# Side-chain replacements in a nanobody designed against the thiol-disulfide oxidoreductase DCC

A helix-borne phenylalanine lay at the centre of the modelled binding site on DCC, a thiol-disulfide oxidoreductase from Gammaproteobacteria. Around it were a proline-containing loop, a short strand and several charged side chains.

Target sequence: MGNNNKKTIKVYYNSACPVCNAGIKNQKSKMANCEIDWKDVHTQLGIHNEVSPDLEFVRKRLHAVNEKGEIKVGIEAFEVIWRHSPNEHWKAKLISLPIIKQISIFLYNTFAWFLYKWNLRKHHW

Starting nanobody (VHH) sequence: DVQLQASGGGSVQAGGSLRLSCVASQNIADFNAVGWYRQVPGSQRERVALIAQEYIDYAGSVEGRFTISRDNAKNSIYLQMNNLKPEDSAVYYCRAFRGVQYWGQGTQVTVSS

Here is the predicted structure of the unmutated complex.
């Protein structure tokens, strides 16, 4: 470890989505370390520019920057988080399998689409 | 630095099709996101379509009618626009992202009734 004071990964989420915010709060409770720099695109204006050209897309899909500095989106962002969660490494391994990954992408895209439409209907941002 | 050259705009009747192309001066496989934006005079640029890794996202107004794609071998990003409507008339810009934003020059699309 070349830098003990540096967070290993970054996660970009939208706290204006109540479902997403609740999911992030639950995930934080599972991870009692300082490895993740949680970045809220709702409260930190312009922070999305670190990972995407489009704020609305960051609101639609979870973004993360892994330990190598690579930007990961959607299911791959969850994989990054789960690799750094003590009791969730099995989830990271599972969604890395080719067939399971494709199924997970489909399910995630479907869920995220409905959730995004719901948030817009409710005017959460 | 990265240069983006957009082409393929023109005039077409409603219901018609156009295909926009954008050629990058560097390898587009290294970009985290590539996409198309459009601007109507007096308005801000709006996202039309975006590819980020294996995710593709469309504006609701064009979903089902437009298809974004890329060809890494040709360093090109395409927008196939079908069933065009007069409200699709705008200047279309390609955009790329790799920690920094890059914009192409616009190409005019005009759809007549």
């Amino acid at each position: 470890m070349g830098n003990n004071n540096k967070k290993t990964i970054k996660v970009y989420y939208n706290s204006a989505c109540p479902v997403c915010n609740a999911g992030i709060k639950n995930q934080k409770s599972k991870m009692a370390n300082c490895e993740i720099d949680w970045k809220d695109v709702h409260t930190q204006l312009g922070i999305h520019n670190e990972v995407s050209p489009d704020l609305e897309f960051v609101r639609k899909r979870l973004h993360a920057v892994n330990e190598k500095g690579e930007i990961k989106v959607g299911i791959e962002a969850f994989e990054v988080i789960w690799r750094h969660s003590p009791n969730e490494h099995w989830k990271a391994k599972l969604i890395s399998l080719p067939i399971i990954k494709q199924i997970s992408i489909f399910l995630y895209n479907t869920f995220a689409w409905f959730l995004y439409k719901w948030n817009l209907r409710k005017h959460h941002w | 630095d990265v240069q983006l050259q957009a082409s393929g705009g023109g005039s077409v009747q409603a219901g018609g099709s156009l295909r926009l192309s954008c050629v990058a001066s560097q390898n587009i496989a290294d970009f985290n996101a590539v996409g198309w934006y459009r601007q109507v005079p007096g308005s801000q640029r709006e996202r039309v379509a975006l590819i980020a890794q294996e995710y593709i996202d469309y504006a609701g107004s064009v979903e089902g009618r437009f298809t974004i794609s890329r060809d890494n071998a040709k360093n090109s990003i395409y927008l196939q626009m079908n069933n065009l409507k007069p409200e699709d008339s705008a200047v279309y810009y390609c955009r790329a992202f790799r920690g920094v934003q890059y914009w192409g020059q616009g190409t005019q699309v005009t759809v007549s009734s």

All structures were computer models, and effects on binding were predicted from them rather than measured. Residues were numbered sequentially along each chain, not by an antibody scheme. Each nanobody mutant was made from, and compared with, the best design so far.

## 1. Glu54Tyr and Asp57Tyr

In the binder's CDR2, Glu54 lay near the like-charged target Glu76, while Asp57 touched target Phe57 and formed a salt bridge with Lys60. After both became tyrosine, the binder showed a large loss in predicted affinity. No reliable pose emerged, perhaps partly because the salt bridge was removed.

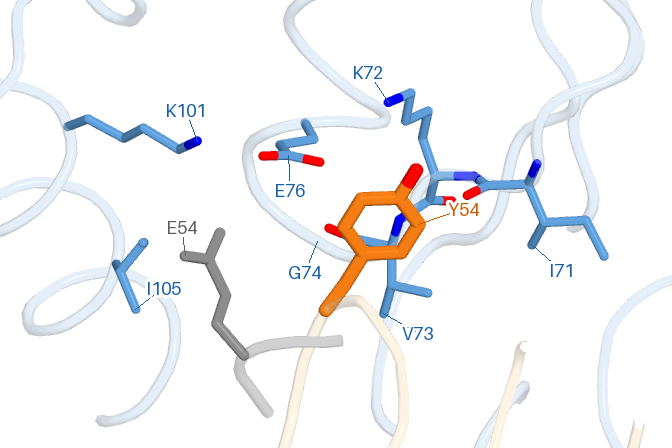
Glu54Tyr overlaid on the earlier pose, with the old side chain gray, the new one orange and target residues, including Glu76, blue. In every panel, a dashed line is a polar contact in that particular model; the discussion ignores those that don't recur across predictions.

## 2. Glu54Asp and Phe97Tyr

Glu54 was shortened, and a hydroxyl was added to CDR3 Phe97, which rested against target Asn49, Val51, Ser52 and Pro53. The pair was predicted to weaken binding greatly. Although both replacements were conservative, the complex could not be modelled convincingly, leaving the cause unresolved.

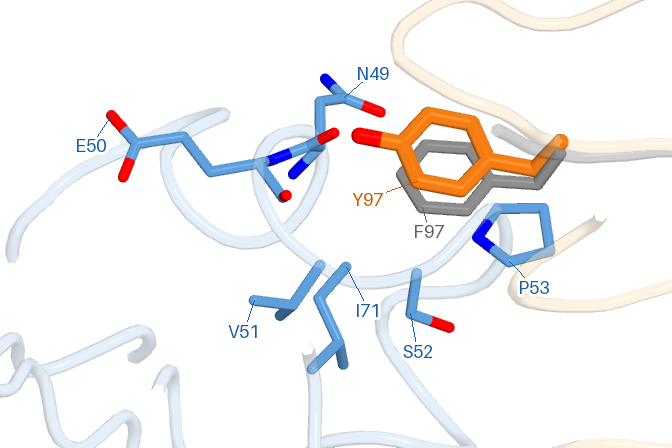
Phe97Tyr overlaid on the earlier pose near target Val51 and Pro53.

## 3. Gln53Arg and Tyr55Thr

In CDR2, Gln53 hydrogen-bonded to the backbone of target Ile71 and Val73. Binder Tyr55 bonded to the target's Ile75 backbone amid Phe57, Arg61, Val73, Gly74 and Asn109. Replacing both strongly disfavored modelled binding. Placement became uncertain, possibly because threonine could not fill the ring's space.

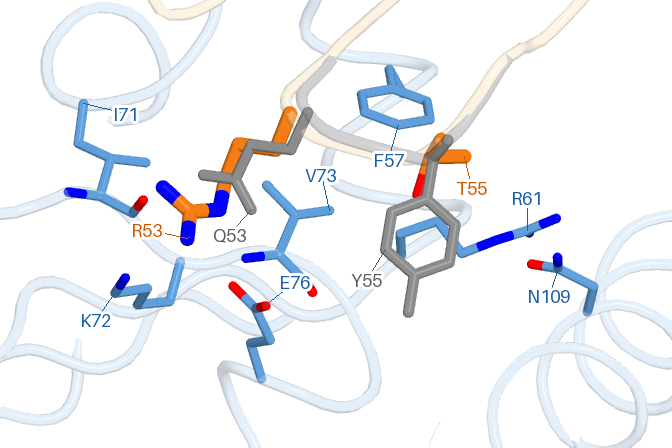
Gln53Arg and Tyr55Thr overlaid on the earlier pose near target Phe57 and Val73.

## 4. Glu54Gly

Glu54 alone was replaced, removing its charge from beside target Glu76. Predicted affinity fell sharply, and no dependable pose remained. Any relief of repulsion may have been outweighed by glycine loosening CDR2.

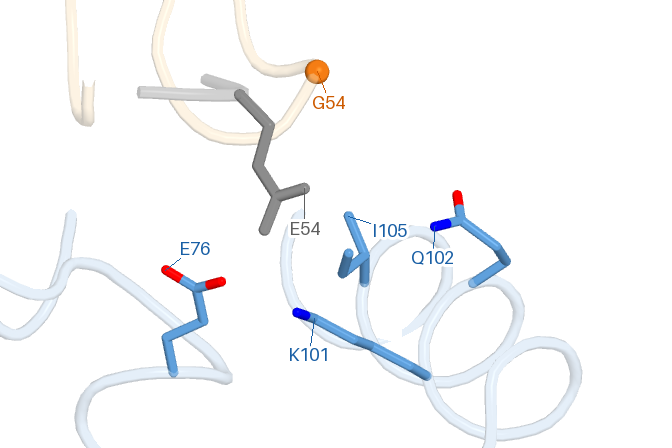
Glu54Gly near target Glu76 and Ile105.

## 5. Ala33Gln

Ala33 in CDR1 touched target Pro53. Glutamine here was predicted to strengthen binding greatly and was carried forward. Its longer, polar side chain hydrogen-bonded to target Ser52, a likely source of the gain. Binder Leu50 and Tyr55 also reached target Asp54 and Tyr108, respectively, while binder Arg95 lost its hydrogen bond to the target's Pro53 backbone and binder Phe97 left target Asn49.

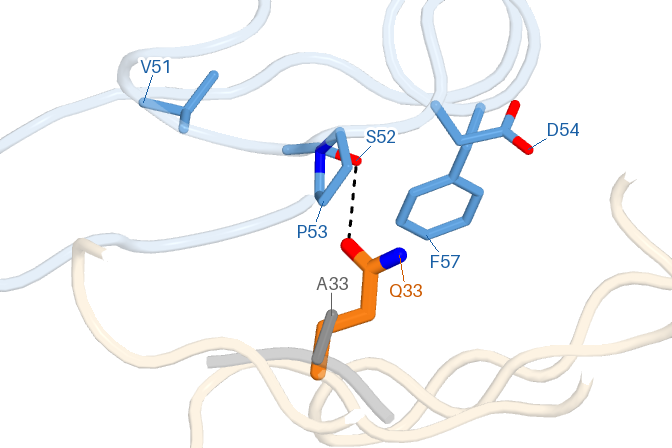
Ala33Gln near target Ser52 and Pro53.

## 6. Tyr55Arg and Tyr58Phe

Tyr55 occupied a target pocket that now included Ile105 and Tyr108, whereas CDR2 Tyr58 only grazed target Lys60. Their replacement strongly disfavored computed binding and left no credible pose. Arginine probably suited this largely nonpolar pocket poorly, especially beside target Arg61.

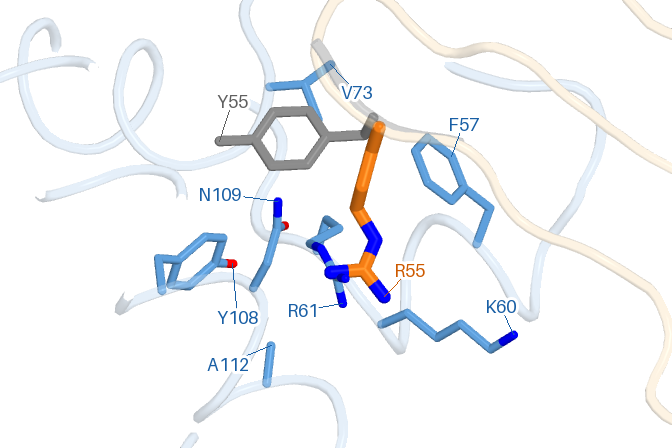
Tyr55Arg overlaid on the earlier pose near target Phe57, Arg61 and Tyr108.

## 7. Leu50Tyr and Gln53Trp

CDR2 Leu50 lay against target Asp54 and Phe57, and binder Gln53 bonded to the target strand. With aromatics at both positions, the binder lost much of its predicted affinity. Its position was unresolved, plausibly because the rings crowded the interface.

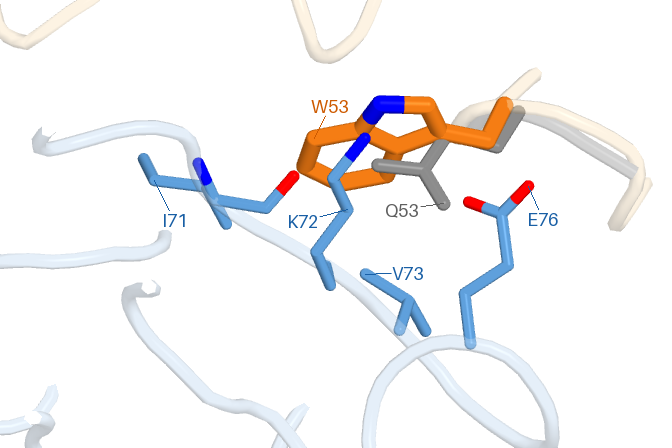
Gln53Trp near target Ile71, Lys72 and Val73.

## 8. Gln101Glu

Gln101 in CDR3 touched target Pro53. Glutamate was predicted to leave binding essentially unchanged and was not retained. It kept the contact, which apparently depended more on shape than on charge.

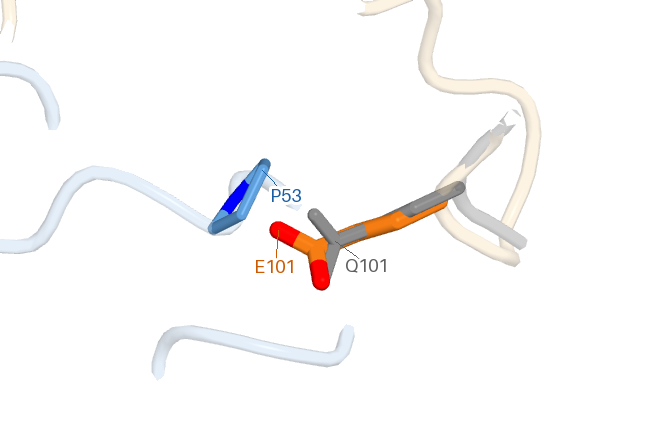
Gln101Glu beside target Pro53.

## 9. Glu54Thr and Asp57Lys

Glu54 by now rested on target Ile105, and binder Asp57 still paired with target Lys60. The replacements heavily disfavored predicted binding. No trustworthy pose was found; lysine at position 57 may have turned attraction into repulsion.

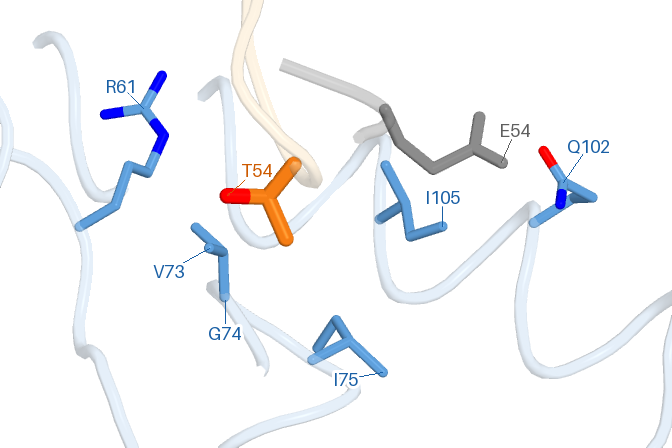
Glu54Thr overlaid on the earlier pose near target Gln102 and Ile105.

## 10. Leu50Met

Leu50, against target Asp54 and Phe57, became methionine. The mutant showed a loss in predicted affinity. Both contacts persisted, but binder Glu54 parted from target Ile105. Branched leucine may have seated CDR2 better than flexible methionine.

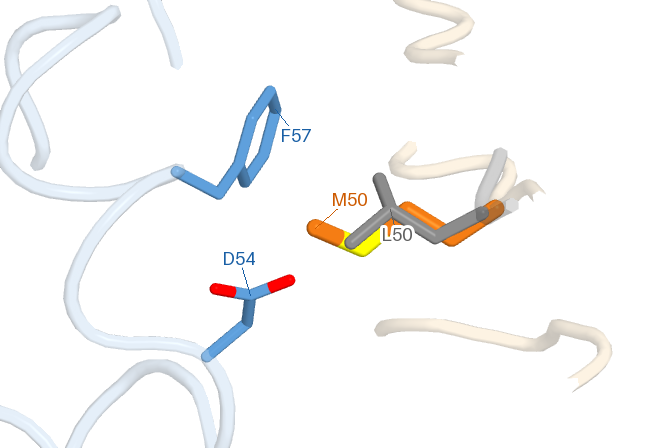
Leu50Met beside target Asp54 and Phe57.

## 11. Ala52Thr and Glu54Tyr

CDR2 Ala52 and Glu54 touched target Phe57 and Ile105, respectively. Enlarging both was predicted to weaken binding greatly. The pose became indeterminate, perhaps for lack of room at either position.

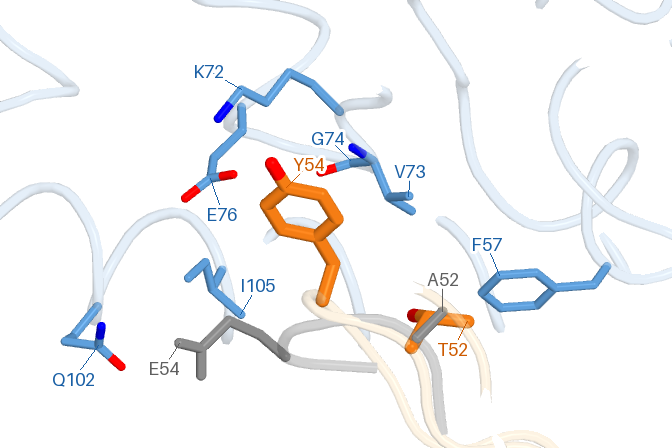
Ala52Thr and Glu54Tyr overlaid on the earlier pose near target Phe57 and Ile105.

## 12. Glu54Gln

Glu54, against target Ile105, was exchanged for its amide. This had a roughly neutral influence on modelled binding and was not retained. Glutamine preserved the contact, suggesting that length mattered more here than charge.

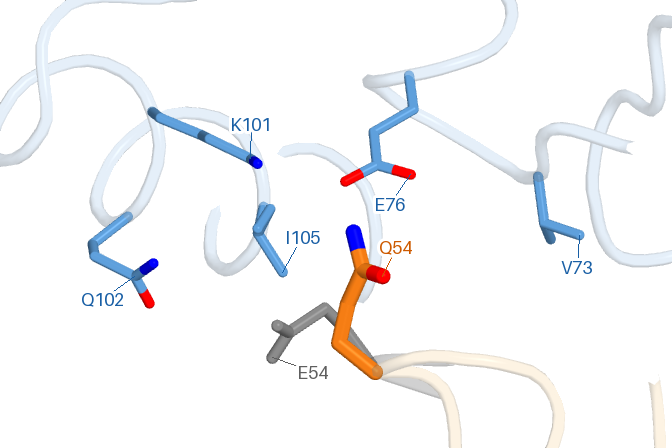
Glu54Gln near target Glu76 and Ile105.

## 13. Glu54Gln and Phe97Trp

Glu54Gln, beside target Ile105, was combined with enlargement of binder Phe97, which covered target Val51, Ser52 and Pro53. The binder gained predicted affinity over the best design so far, and both replacements were kept.

Trp97 held the loop contacts and reached target Ile71, which binder Asn32 no longer touched. Binder Gln54 added hydrogen bonds to target Glu76 and Gln102. Because Glu54Gln alone had been neutral, the larger ring probably contributed, by itself or together with the glutamine.

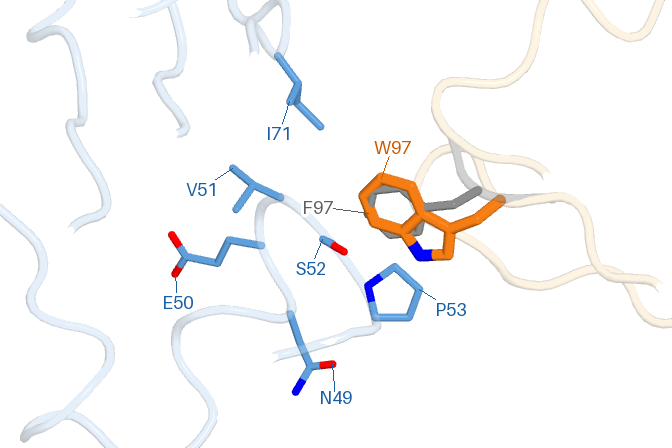
Phe97Trp near target Val51, Pro53 and Ile71.

## 14. Gln33Arg and Leu50Tyr

Gln33 bonded to target Ser52 and touched Pro53, while binder Leu50 met target Asp54 and Phe57. The replacements were predicted to weaken binding severely. As with the earlier Leu50Tyr mutant, no clear pose emerged, consistent with excess bulk.

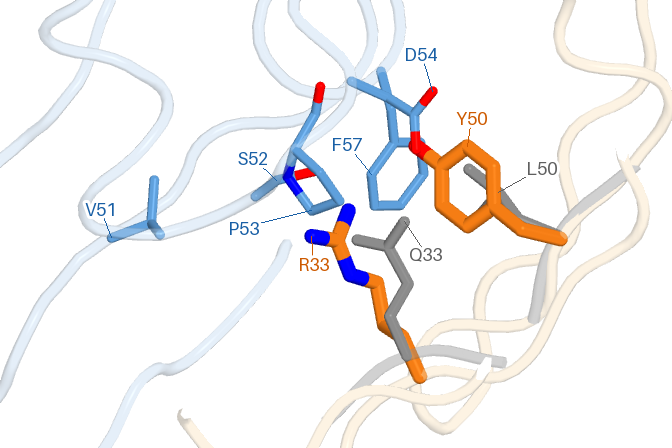
Gln33Arg and Leu50Tyr overlaid on the earlier pose near target Ser52 and Phe57.

## 15. Gln33Leu and Asp57Trp

Gln33 and Asp57, the polar partners of target Ser52 and Lys60, became hydrophobic. This strongly disfavored computed binding, and the binder could not be placed reliably. Removing both a hydrogen bond and a salt bridge was the likely cause.

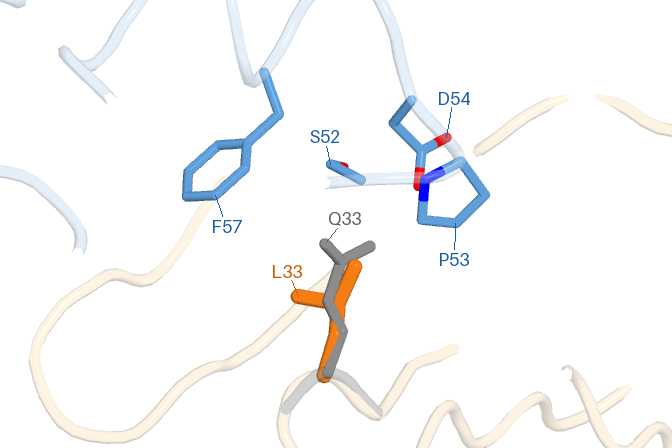
Gln33Leu overlaid on the earlier pose near target Ser52 and Pro53.

## 16. Gln33His and Tyr58Trp

Gln33 engaged target Ser52 and Pro53, while binder Tyr58 brushed target Lys60. After their replacement, predicted affinity dropped steeply. His33 kept the hydrogen bond and reached target Phe57, and binder Trp58 remained peripheral. These contacts did not explain the drop, although binder Gln53 lost its bond to the target's Val73 backbone, hinting that CDR2 had shifted.

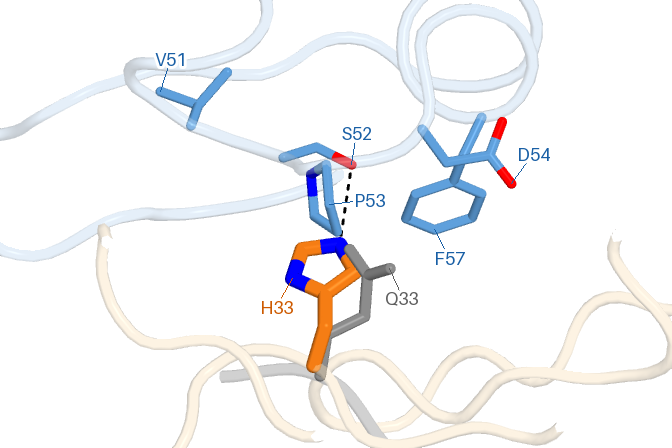
Gln33His near target Ser52, Pro53 and Phe57.

## 17. Asp57Ala and Arg95Val

Asp57 contacted target Phe57 and Lys60, and CDR3 Arg95 leaned on target Pro53. Smaller, nonpolar residues were predicted to weaken binding greatly. No settled pose remained, possibly again reflecting the missing salt bridge.

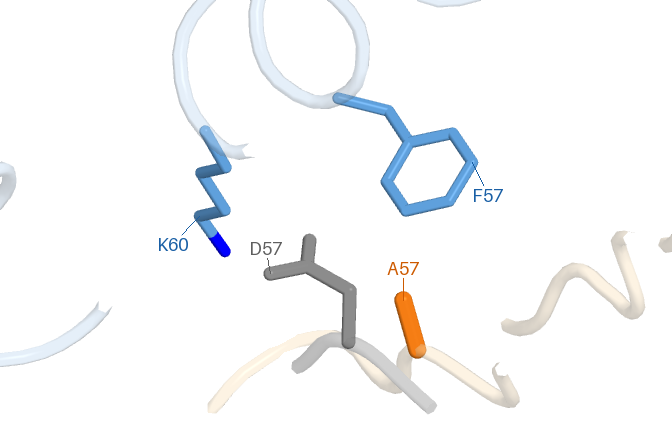
Asp57Ala beside target Phe57 and Lys60.

## 18. Tyr55Ile and Asp57Glu

Tyr55 filled its pocket and bonded to target Ile75, while binder Asp57 paired with target Lys60. The replacements strongly disfavored modelled binding. Glu57 bridged to both target Lys60 and Arg61, but binder Ile55 touched only target Phe57 and Val73. Binder Gln53 and Leu50 also lost target Val73 and Asp54, respectively. An extra salt bridge apparently could not offset the lost packing and backbone bonds.

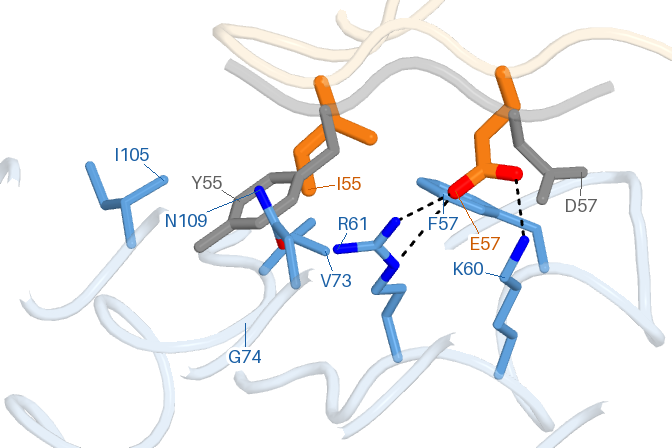
Tyr55Ile and Asp57Glu near target Phe57, Lys60, Arg61 and Val73.

## 19. Ile56Lys and Arg95Lys

CDR2 Ile56 had no consistent target contact, and binder Arg95 rested on target Pro53. With lysine at both positions, the binder gained predicted affinity, and both were kept. Lys56 likewise had no stable partner and Lys95 only skimmed target Pro53, so the contacts did not explain the gain.

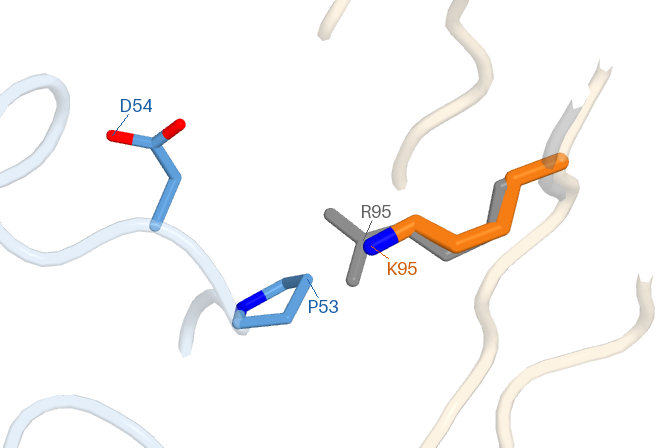
Arg95Lys near target Pro53 and Asp54.

## The final design and the target's preferences

Best design overall: DVQLQASGGGSVQAGGSLRLSCVASQNIADFNQVGWYRQVPGSQRERVALIAQQYKDYAGSVEGRFTISRDNAKNSIYLQMNNLKPEDSAVYYCKAWRGVQYWGQGTQVTVSS

This design carried Ala33Gln, Glu54Gln, Ile56Lys, Arg95Lys and Phe97Trp and was predicted to bind far better than the starting nanobody. In its confidently modelled interface, framework Arg47 formed a salt bridge with target Asp54, and framework Glu63 bonded to target Trp113 and Lys117. Binder Gln54 was no longer among the main contacts.

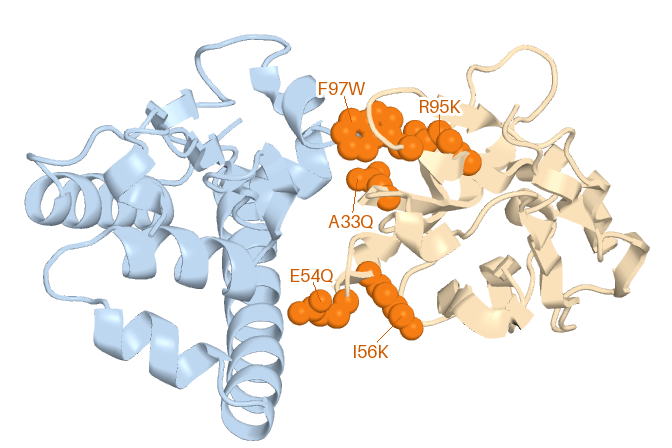
The final complex, with the target pale blue, the binder pale orange and side chains differing from the start as orange spheres.

The predictions favored a CDR2 fitted closely around target Phe57. This meant leucine at binder position 50, a small residue at 52, glutamine at 53 to bond to the strand backbone, tyrosine at 55 to fill the pocket, and aspartate at 57 facing target Lys60. At the target's Ser52–Pro53 loop, they favored a hydrogen-bonding glutamine at binder position 33 and a broad tryptophan ring at 97. Binder position 54 accepted glutamate or glutamine.

They disfavored glycine at binder position 54 and methionine at 50. Less certainly, since these changes came in pairs, they also disfavored removing the ring at 55, losing the acid at 57, replacing the glutamine at 33, and adding bulk at 50, 52 or 53.